# Reading a Minibinder Interface on the Universal Stress Protein YxiE

The most distinctive residue of this site is a tryptophan, a broad aromatic surface on one of the target's helices. Close by runs a β-strand whose backbone can pair with a strand from a partner. The target is the universal stress protein YxiE from Ciona, and the binder is a minibinder of 80 residues.

Target sequence: MKVFIAVDNSTIAEKAFEWYFTNIHKEGNEVIIGHAAEPPHLPTYVFLAGEVAYPVEEMKAEAAKAKAKIHELKKKFTNMMANHKDVSYKLDFHVNDLSPGEAVVKMADKEKCDIIITGSRGLGVVRRTILGSVSGYIVHHARVPVLVCHK

Starting binder sequence: MSKKFTVILEKYYKKKEGDLWRYIFVFTLIPSGEPPPPPNSDDSTYLVLPAYEPENLSEEEIREKALEEIKKFRKEKLPN

A model of the two together, with the target as the first chain:
């Protein structure tokens, strides 16, 4: 089967990733390690005269930070795959306009994945529910099985 | 080695989507040799199975559908 593992830089995402390999993975599975980041929020200044000042250099700095974070996250999960021999996998990391949960569902559908693996709080933290806001979106909108890992 | 799970239906949701009803079954997965977590616990691993039906099922039919979906998933997707 084709497996979409939704990840971020959280320990919960790392644990969901390893839980999949310990408990679910079998030979012949194709693994897509996926991440979707929102675009950097760019400040807009509005003056009383209706003029808008746009801080171009600050915008460039924020975009570079976002790109660097995605690059470091790719390196992290590539290194973690060194512990899992003979696995067919790829990384699918994007910046887009969608919320993380929405993006995960769309990415999994585009890749025709058979299952989504996510952390209970890995793509957003909600302390008082079974499911985080992002994993809650995935559960309610995915057209395929979703495995929501804790620990 | 085969990996075995105890599977418990925790809850379900239903929503009309166009001409179909979408059902969402939430199961707790417990690997063999682990103690069962408290119900609806943050410590639980959940398996969530969507299903689509043209009809608004009765409570009995919903439970039968949940059992059908989990049996199919165990046979096709989980390691034995």
């Amino acid at each position: 089967m084709k497996v979409f593992i939704a990840v971020d830089n959280s320990t919960i995402a790392e644990k969901a990733f390893e839980w999949y390999f310990t408990n679910i993975h079998k030979e012949g599975n194709e693994v897509i390690i996926g991440h979707a980041a929102e675009p950097p929020h760019l400040p807009t200044y509005v003056f009383l005269a209706g003029e808008v000042a746009y801080p171009v250099e600050e915008m460039k700095a924020e975009a570079a930070k976002a790109k660097a974070k995605i690059h470091e996250l790719k390196k992290k999960f590539t290194n973690m795959m060194a512990n899992h021999k003979d696995v067919s996998y790829k990384l699918d990391f994007h910046v887009n306009d969608l919320s993380p949960g929405e993006a995960v569902v769309k990415m999994a559908d585009k890749e025709k994945c058979d299952i989504i693996i996510t952390g209970s709080r890995g793509l957003g933290v909600v302390r008082r529910t079974i499911l985080g806001s992002v994993s809650g979106y995935i559960v309610h909108h995915a057209r395929v099985p979703v495995l929501v890992c804790h620990k | 080695m085969s990996k075995k799970f105890t599977v418990i239906l925790e809850k379900y949701y239903k929503k009309k989507e166009g001409d179909l009803w979408r059902y969402i079954f939430v199961f707790t997965l417990i690997p063999s040799g682990e103690p069962p977590p408290p119900p609806n616990s943050d410590d639980s691993t959940y398996l969530v199975l969507p299903a689509y039906e043209p009809e608004n099922l009765s409570e009995e039919e919903i439970r039968e559908k949940a059992l059908e979906e989990i049996k199919k998933f165990r046979k096709e997707k989980l390691p034995n």

The tryptophan is the target's Trp19. In the starting design, the binder's Phe5, Leu29 and Thr45 lie against it. The binder's third strand pairs with the target strand Val146 to Lys151, through the backbones of Tyr46 and Val48. Further along, Pro50 rests on the target's Arg143 and Val144, while Arg22 reaches backbone groups near His140. The binder's C-terminal helix adds Phe73 and Lys77 at the edge.

Every structure and every effect described here is computed from models of the interface; none has been measured in an experiment. Each variant is compared with the working design, the best one so far, and its mutations are kept only if it is predicted to do better.

## The paired strand and its approach

The first variant combines Glu17 to Trp, Leu29 to Gln and Tyr46 to Asp. Glu17 has no steady contact with the target, and Leu29 lightly touches the target's Trp19 and Leu147. Tyr46 lies on Ile130 of the target, while its backbone pairs with Val148. The predicted binding outcome for this trio, with the starting design as the point of comparison, is a loss. The backbone pairing survives, and Asp46 now hydrogen-bonds to the target's His150, but the contact with Ile130 is gone. A small charged side chain is a poor substitute for an aromatic ring against isoleucine, which may contribute, though the three mutations cannot be separated. The working design is unchanged.

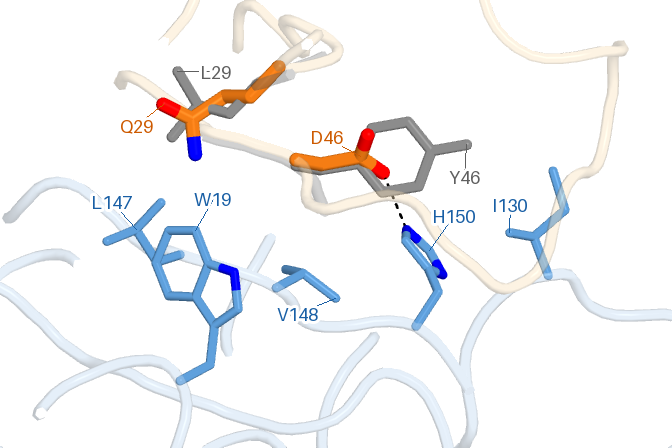
Close-up of Tyr46 to Asp and Leu29 to Gln, with the old side chains in gray, the new ones in orange and the target's Trp19, Ile130, Leu147, Val148 and His150 in blue. Here and below, any dashes link polar atoms that lie close in one sampled model; the text goes by what most predictions agree on, which may be fewer bonds.

The next variant joins Pro39 to Leu, Asp42 to Pro and Asn56 to Asp. Of these residues only Asp42 has a steady contact, a hydrogen bond from its own backbone to the target's His150. Model output for the combination: predicted binding to the target is essentially unaltered. Pro42 keeps the bond to His150, as it can when the side chain is not what makes it, and the other positions still have no steady contact. The mutations are not carried forward.

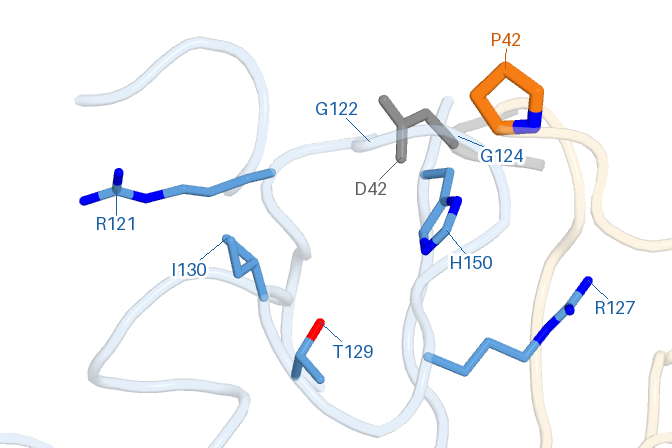
Close-up of Asp42 to Pro, with the target's Arg121, Gly122, Gly124, Arg127, Thr129, Ile130 and His150.

Now Asn40 to Ser, Thr45 to Leu and Leu49 to Phe are made together. Asn40 has no steady contact. Thr45 sits against the target's Trp19, Leu147 and Cys149, and Leu49 against Pro145. The interaction between the target and this variant is predicted to suffer. Leu45 still meets Trp19 and Cys149 but no longer Leu147, and Phe49 stays on Pro145. Elsewhere, Lys3 stops packing against the target's Asn23. Extra hydrophobic bulk evidently doesn't guarantee a better fit, but the contacts do not show which mutation is at fault. The working design stands.

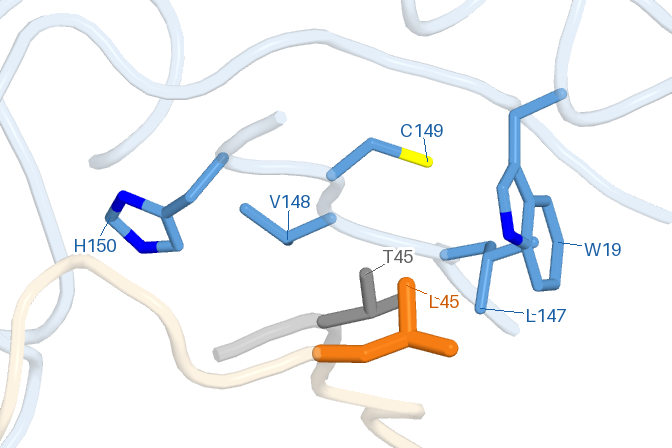
Close-up of Thr45 to Leu, with the target's Trp19, Leu147, Val148, Cys149 and His150.

## The loop leading into the strand

Asp43 to Tyr is a single mutation. Asp43 lies against the target's Lys151, a pairing of opposite charges. The change is predicted to be neutral for binding. Tyr43 only grazes His150 and Lys151, so a looser contact here seems to cost little. Asp43 stays.

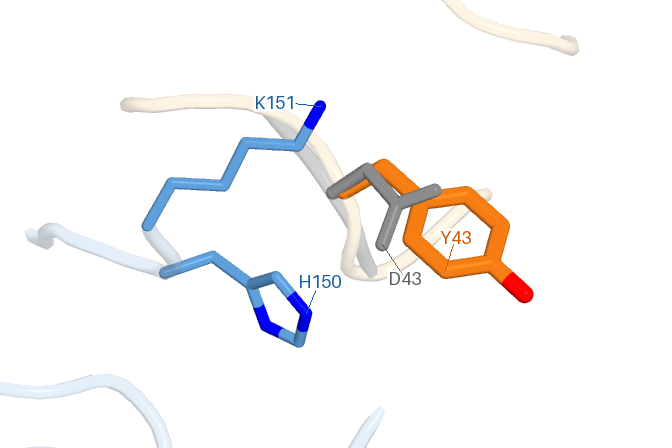
Close-up of Asp43 to Tyr, with the target's His150 and Lys151.

Asn40 to Asp places a negative charge in the same loop, where Asn40 has no steady contact. The predicted binding outcome, with the working design as the point of comparison, is a wash. Asp40 comes only lightly against the target's Arg127; the charges are complementary, but so slight a touch probably adds little. The mutation is not kept.

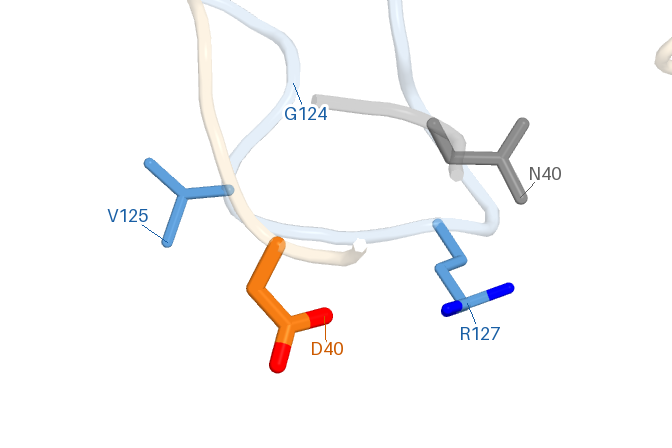
Close-up of Asn40 to Asp, with the old binder laid onto the new pose and the target's Gly124, Val125 and Arg127.

Leu49 to Ala trims a side chain that lies on the target's Pro145. Model output for this mutation: predicted binding to the target is about the same. Ala49 scarcely reaches Pro145, as expected of a shorter side chain. Phe73 picks up a contact with Leu147 while Thr45 loses its own, a shift that may offset the trimming. Leu49 remains.

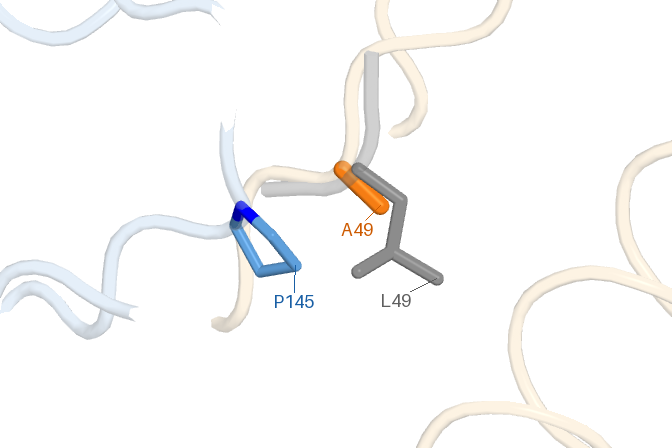
Close-up of Leu49 to Ala, with the target's Pro145.

Ser44 to Gly removes a small polar side chain at the start of the third strand, where Ser44 lightly touches the target's Val148 and His150. The interaction between the target and this variant is predicted to benefit. The backbone of Gly44 now pairs with that of His150, extending the strand pairing. Thr45 gains a hydrogen bond to Trp19, Pro31 settles on the same ring, and Glu10 forms a salt bridge with Arg127, although Phe5 loses Ile24. Glycine's lack of a side chain may let the backbones come together more easily. Gly44 is carried forward into the new working design.

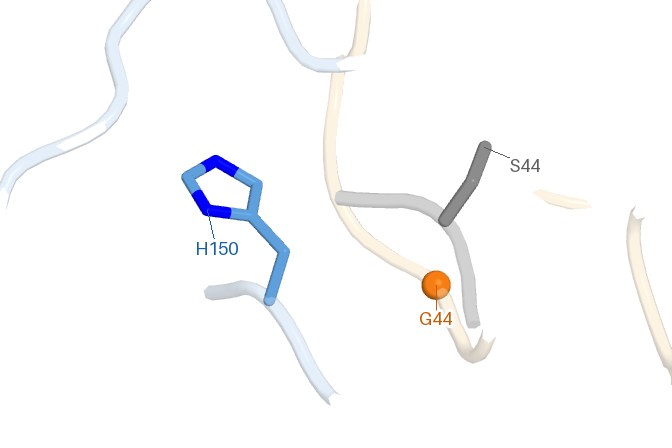
Close-up of Ser44 to Gly, with the target's His150.

## The tryptophan and the helix edge

This variant brings together Leu29 to Gln, Glu76 to Gln and Lys77 to Leu. Leu29 packs against the target's Trp19, Glu76 lightly touches Lys26, and Lys77 lies along Met1 and Asp114. The combined change is predicted to hurt binding badly. Gln29 only brushes Trp19, Pro31 leaves that ring, and Lys3 and Phe5 both lose Asn23. Leu77 turns to Ile24 instead of Met1 and Asp114. Swapping a hydrophobic side chain for a polar one against tryptophan is a plausible part of the loss, but the mutations were tested only together. None is kept.

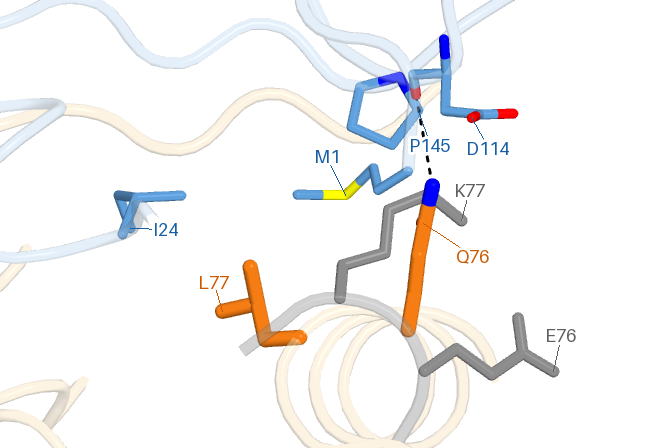
Close-up of Lys77 to Leu and Glu76 to Gln, with the target's Met1, Ile24, Asp114 and Pro145.

Leu29 to Gly, Leu49 to Gln and Tyr52 to His form the next variant. Leu29 covers Trp19, Leu49 lies on Pro145, and Tyr52 hydrogen-bonds to Arg143 of the target. The predicted binding outcome for the trio, against the working design, is a loss. Gly29 has no steady contact, Gln49 still packs on Pro145, and His52 barely meets Arg143. Thr45 also gives up its hydrogen bond to Trp19. Lost hydrophobic cover on the tryptophan may matter, but so may the weakened contact at Arg143. The working design is unchanged.

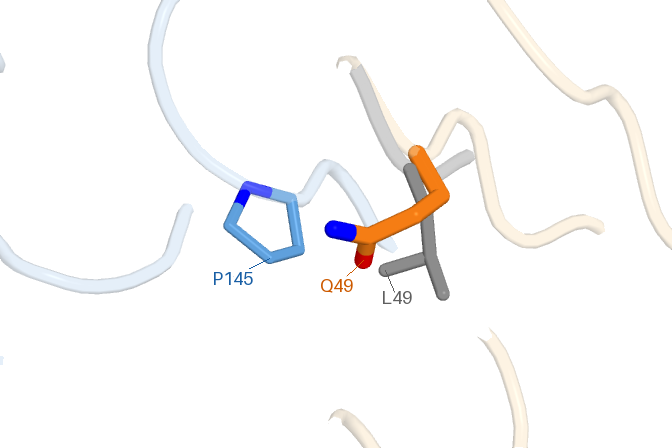
Close-up of Leu49 to Gln, with the target's Pro145.

## The far end of the strand

Pro50 to Tyr puts an aromatic side chain where Pro50 packs on the target's Arg143 and Val144. Model output for this mutation: predicted binding to the target is about level. Tyr50 hydrogen-bonds to the backbone of Val139 and lies against Val139, Ala142, Val144 and Val146. The ring suits this largely hydrophobic patch, yet the contacts do not explain why the broader coverage brings no predicted gain. Pro50 stays for now.

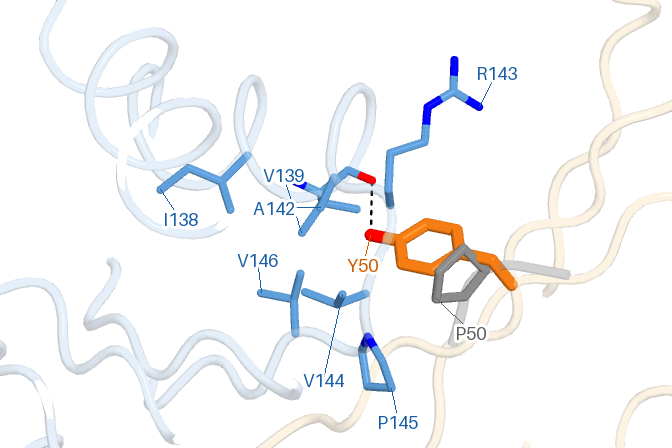
Close-up of Pro50 to Tyr, with the target's Ile138, Val139, Ala142, Arg143, Val144, Pro145 and Val146.

Asp43 to Lys, Pro50 to Asp and Tyr52 to His are then combined. Asp43 packs on Lys151, Pro50 on Arg143 and Val144, and Tyr52 hydrogen-bonds to Arg143. The interaction between the target and this variant is predicted to suffer. Lys43 remains beside Lys151, now with like charges together, while Asp50 and His52 have no steady contact. The salt bridge between Glu10 and Arg127 also disappears. Lost contact around Arg143 is a likely contributor, though no single mutation can be blamed. None is adopted.

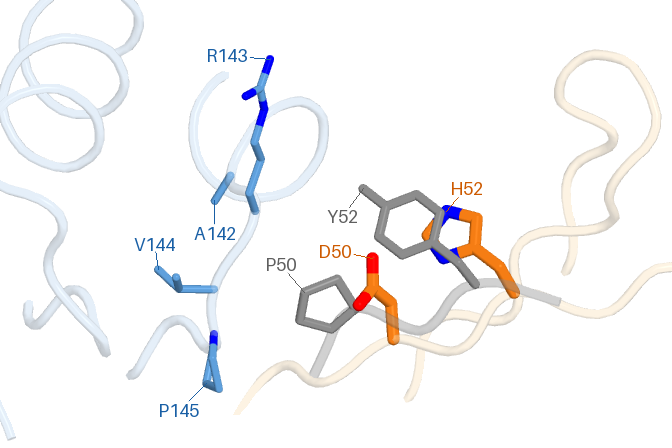
Close-up of Pro50 to Asp and Tyr52 to His, with the target's Ala142, Arg143, Val144 and Pro145.

Arg22 to Lys exchanges one positive side chain for another. Arg22 hydrogen-bonds to the target's backbone at His140 and Ala142. The change is predicted to be neutral for binding. Lys22 keeps the bond at His140 but not the one at Ala142; a long, positively charged side chain may be enough here. Arg22 is retained.

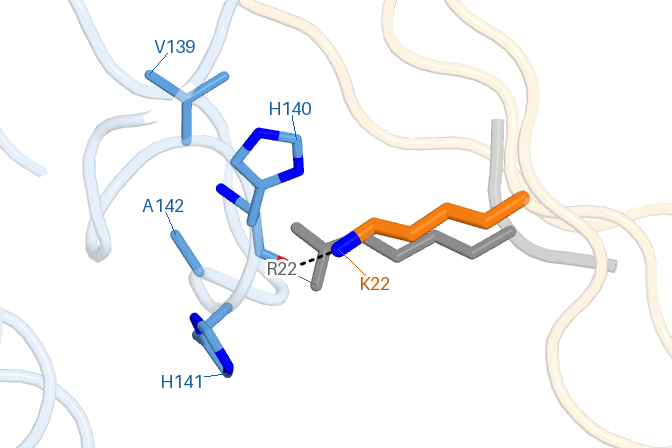
Close-up of Arg22 to Lys, with the target's Val139, His140, His141 and Ala142.

Lys11 to Gly removes a side chain that lightly touches the target's Arg127, Arg128 and Ile130. The predicted binding outcome, compared with the working design, is a wash. Gly11 makes no steady contact, and since Lys11 held on only loosely beside two like-charged arginines, little may be lost. Lys11 remains.

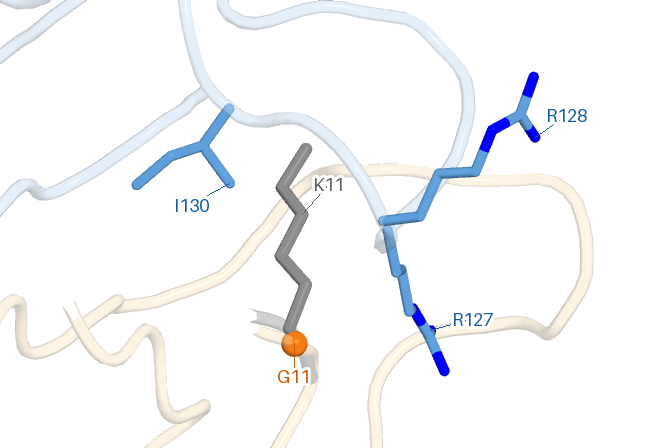
Close-up of Lys11 to Gly, with the target's Arg127, Arg128 and Ile130.

Tyr13 to Glu, Pro50 to Tyr and Tyr52 to Phe come next as a set. Tyr13 packs on the target's Leu131 and His140, Pro50 on Arg143 and Val144, and Tyr52 hydrogen-bonds to Arg143. Model output for the set: improved predicted binding to the target. Glu13 hydrogen-bonds to His140. Tyr50 again bonds to the backbone of Val139 and spreads over Val139, Ala142, Val144, Pro145 and Val146, while Phe52 packs on Arg143 without the hydrogen bond. Together these side chains may suit the mixed polar and hydrophobic surface better, but the gain belongs to the set. All three mutations join Gly44 in the working design.

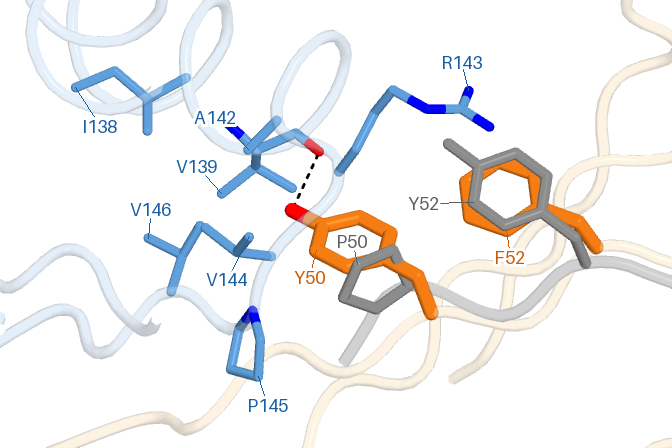
Close-up of Pro50 to Tyr and Tyr52 to Phe, with the target's Ile138, Val139, Ala142, Arg143, Val144, Pro145 and Val146.

The following variant carries Arg22 to Ser, Asp43 to Asn and Tyr50 to Arg. Arg22 hydrogen-bonds to the backbone of Val139, His140 and Ala142, despite sitting near the like-charged Arg143 of the target. Asp43 packs on Lys151, and Tyr50 covers the patch just described. The interaction between the target and this variant is predicted to suffer. Ser22 makes no steady contact, Asn43 only grazes His150 and Lys151, and Arg50 keeps just a hydrogen bond to the backbone of His140. Phe52 also loses Arg143. Replacing an aromatic ring with a charged chain on a hydrophobic patch may contribute, as may the short serine. The working design stands.

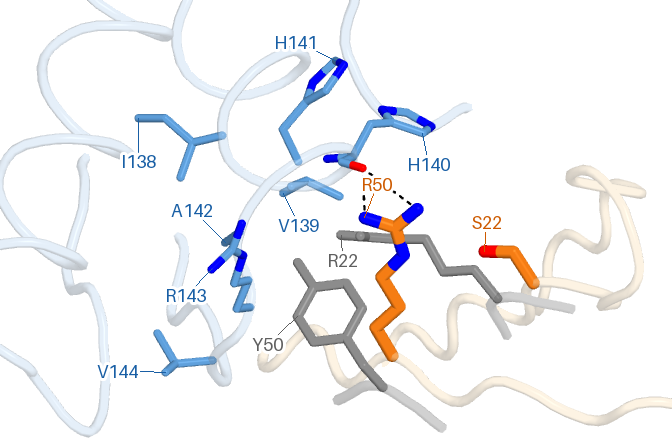
Close-up of Tyr50 to Arg and Arg22 to Ser, with the target's Ile138, Val139, His140, His141, Ala142, Arg143 and Val144.

Lys77 to Phe returns to the helix edge, where Lys77 packs on the target's Met1. The change is predicted to be neutral for binding. Phe77 spreads over Met1, Asp114, Ile115 and Pro145, as a large hydrophobic ring can, but Val48 loses its side-chain contact with Val146. That exchange may explain the balance. Lys77 stays.

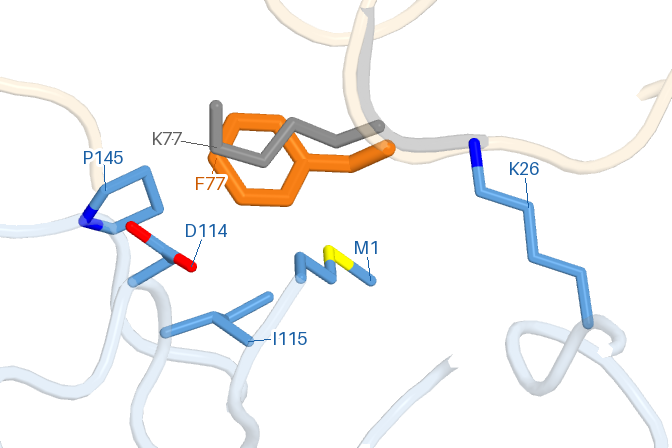
Close-up of Lys77 to Phe, with the target's Met1, Lys26, Asp114, Ile115 and Pro145.

## The complete interface

The best design overall therefore carries Tyr13 to Glu, Ser44 to Gly, Pro50 to Tyr and Tyr52 to Phe. It is predicted to bind far better than the starting design, and its modelled interface is confident.

Final binder sequence: MSKKFTVILEKYEKKKEGDLWRYIFVFTLIPSGEPPPPPNSDDGTYLVLYAFEPENLSEEEIREKALEEIKKFRKEKLPN

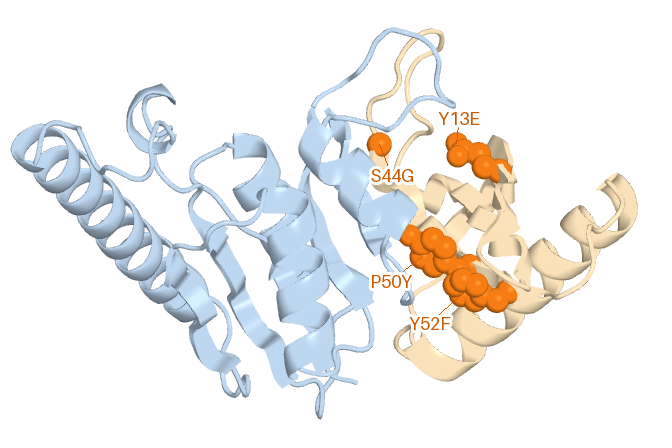
The whole final complex, with the target in pale blue, the binder in pale orange and the side chains that differ from the start as orange spheres.

## What this target wants from a binder

The predictions favor a strand that pairs closely with the target's Val146 to His150. Glycine at position 44 has the clearest support, because it was tested alone. At position 46, an aromatic side chain suits Ile130; aspartate appeared only in a losing combination.

Trp19 seems to want hydrophobic cover. Leucine at position 29 is the safe choice, since glutamine and glycine there appeared only in losing company. Threonine at 45 also serves this ring well, and leucine offered no evident advantage.

Near Val139 to Val146, tyrosine at 50 offers broad contact. Alone it is predicted to be neutral, and it helps only alongside glutamate at 13 and phenylalanine at 52. Aspartate or arginine at 50, and histidine at 52, are best avoided, though each was tried only in combination. At 22, a long positive side chain is favored: lysine is tolerated, while serine came with a loss.

The edges are more forgiving. Alanine at 49, tyrosine at 43, glycine at 11 and phenylalanine at 77 all leave predicted binding about level. The broader lesson is that added contact doesn't ensure a predicted gain; the new side chain must suit its surroundings without disturbing the contacts nearby.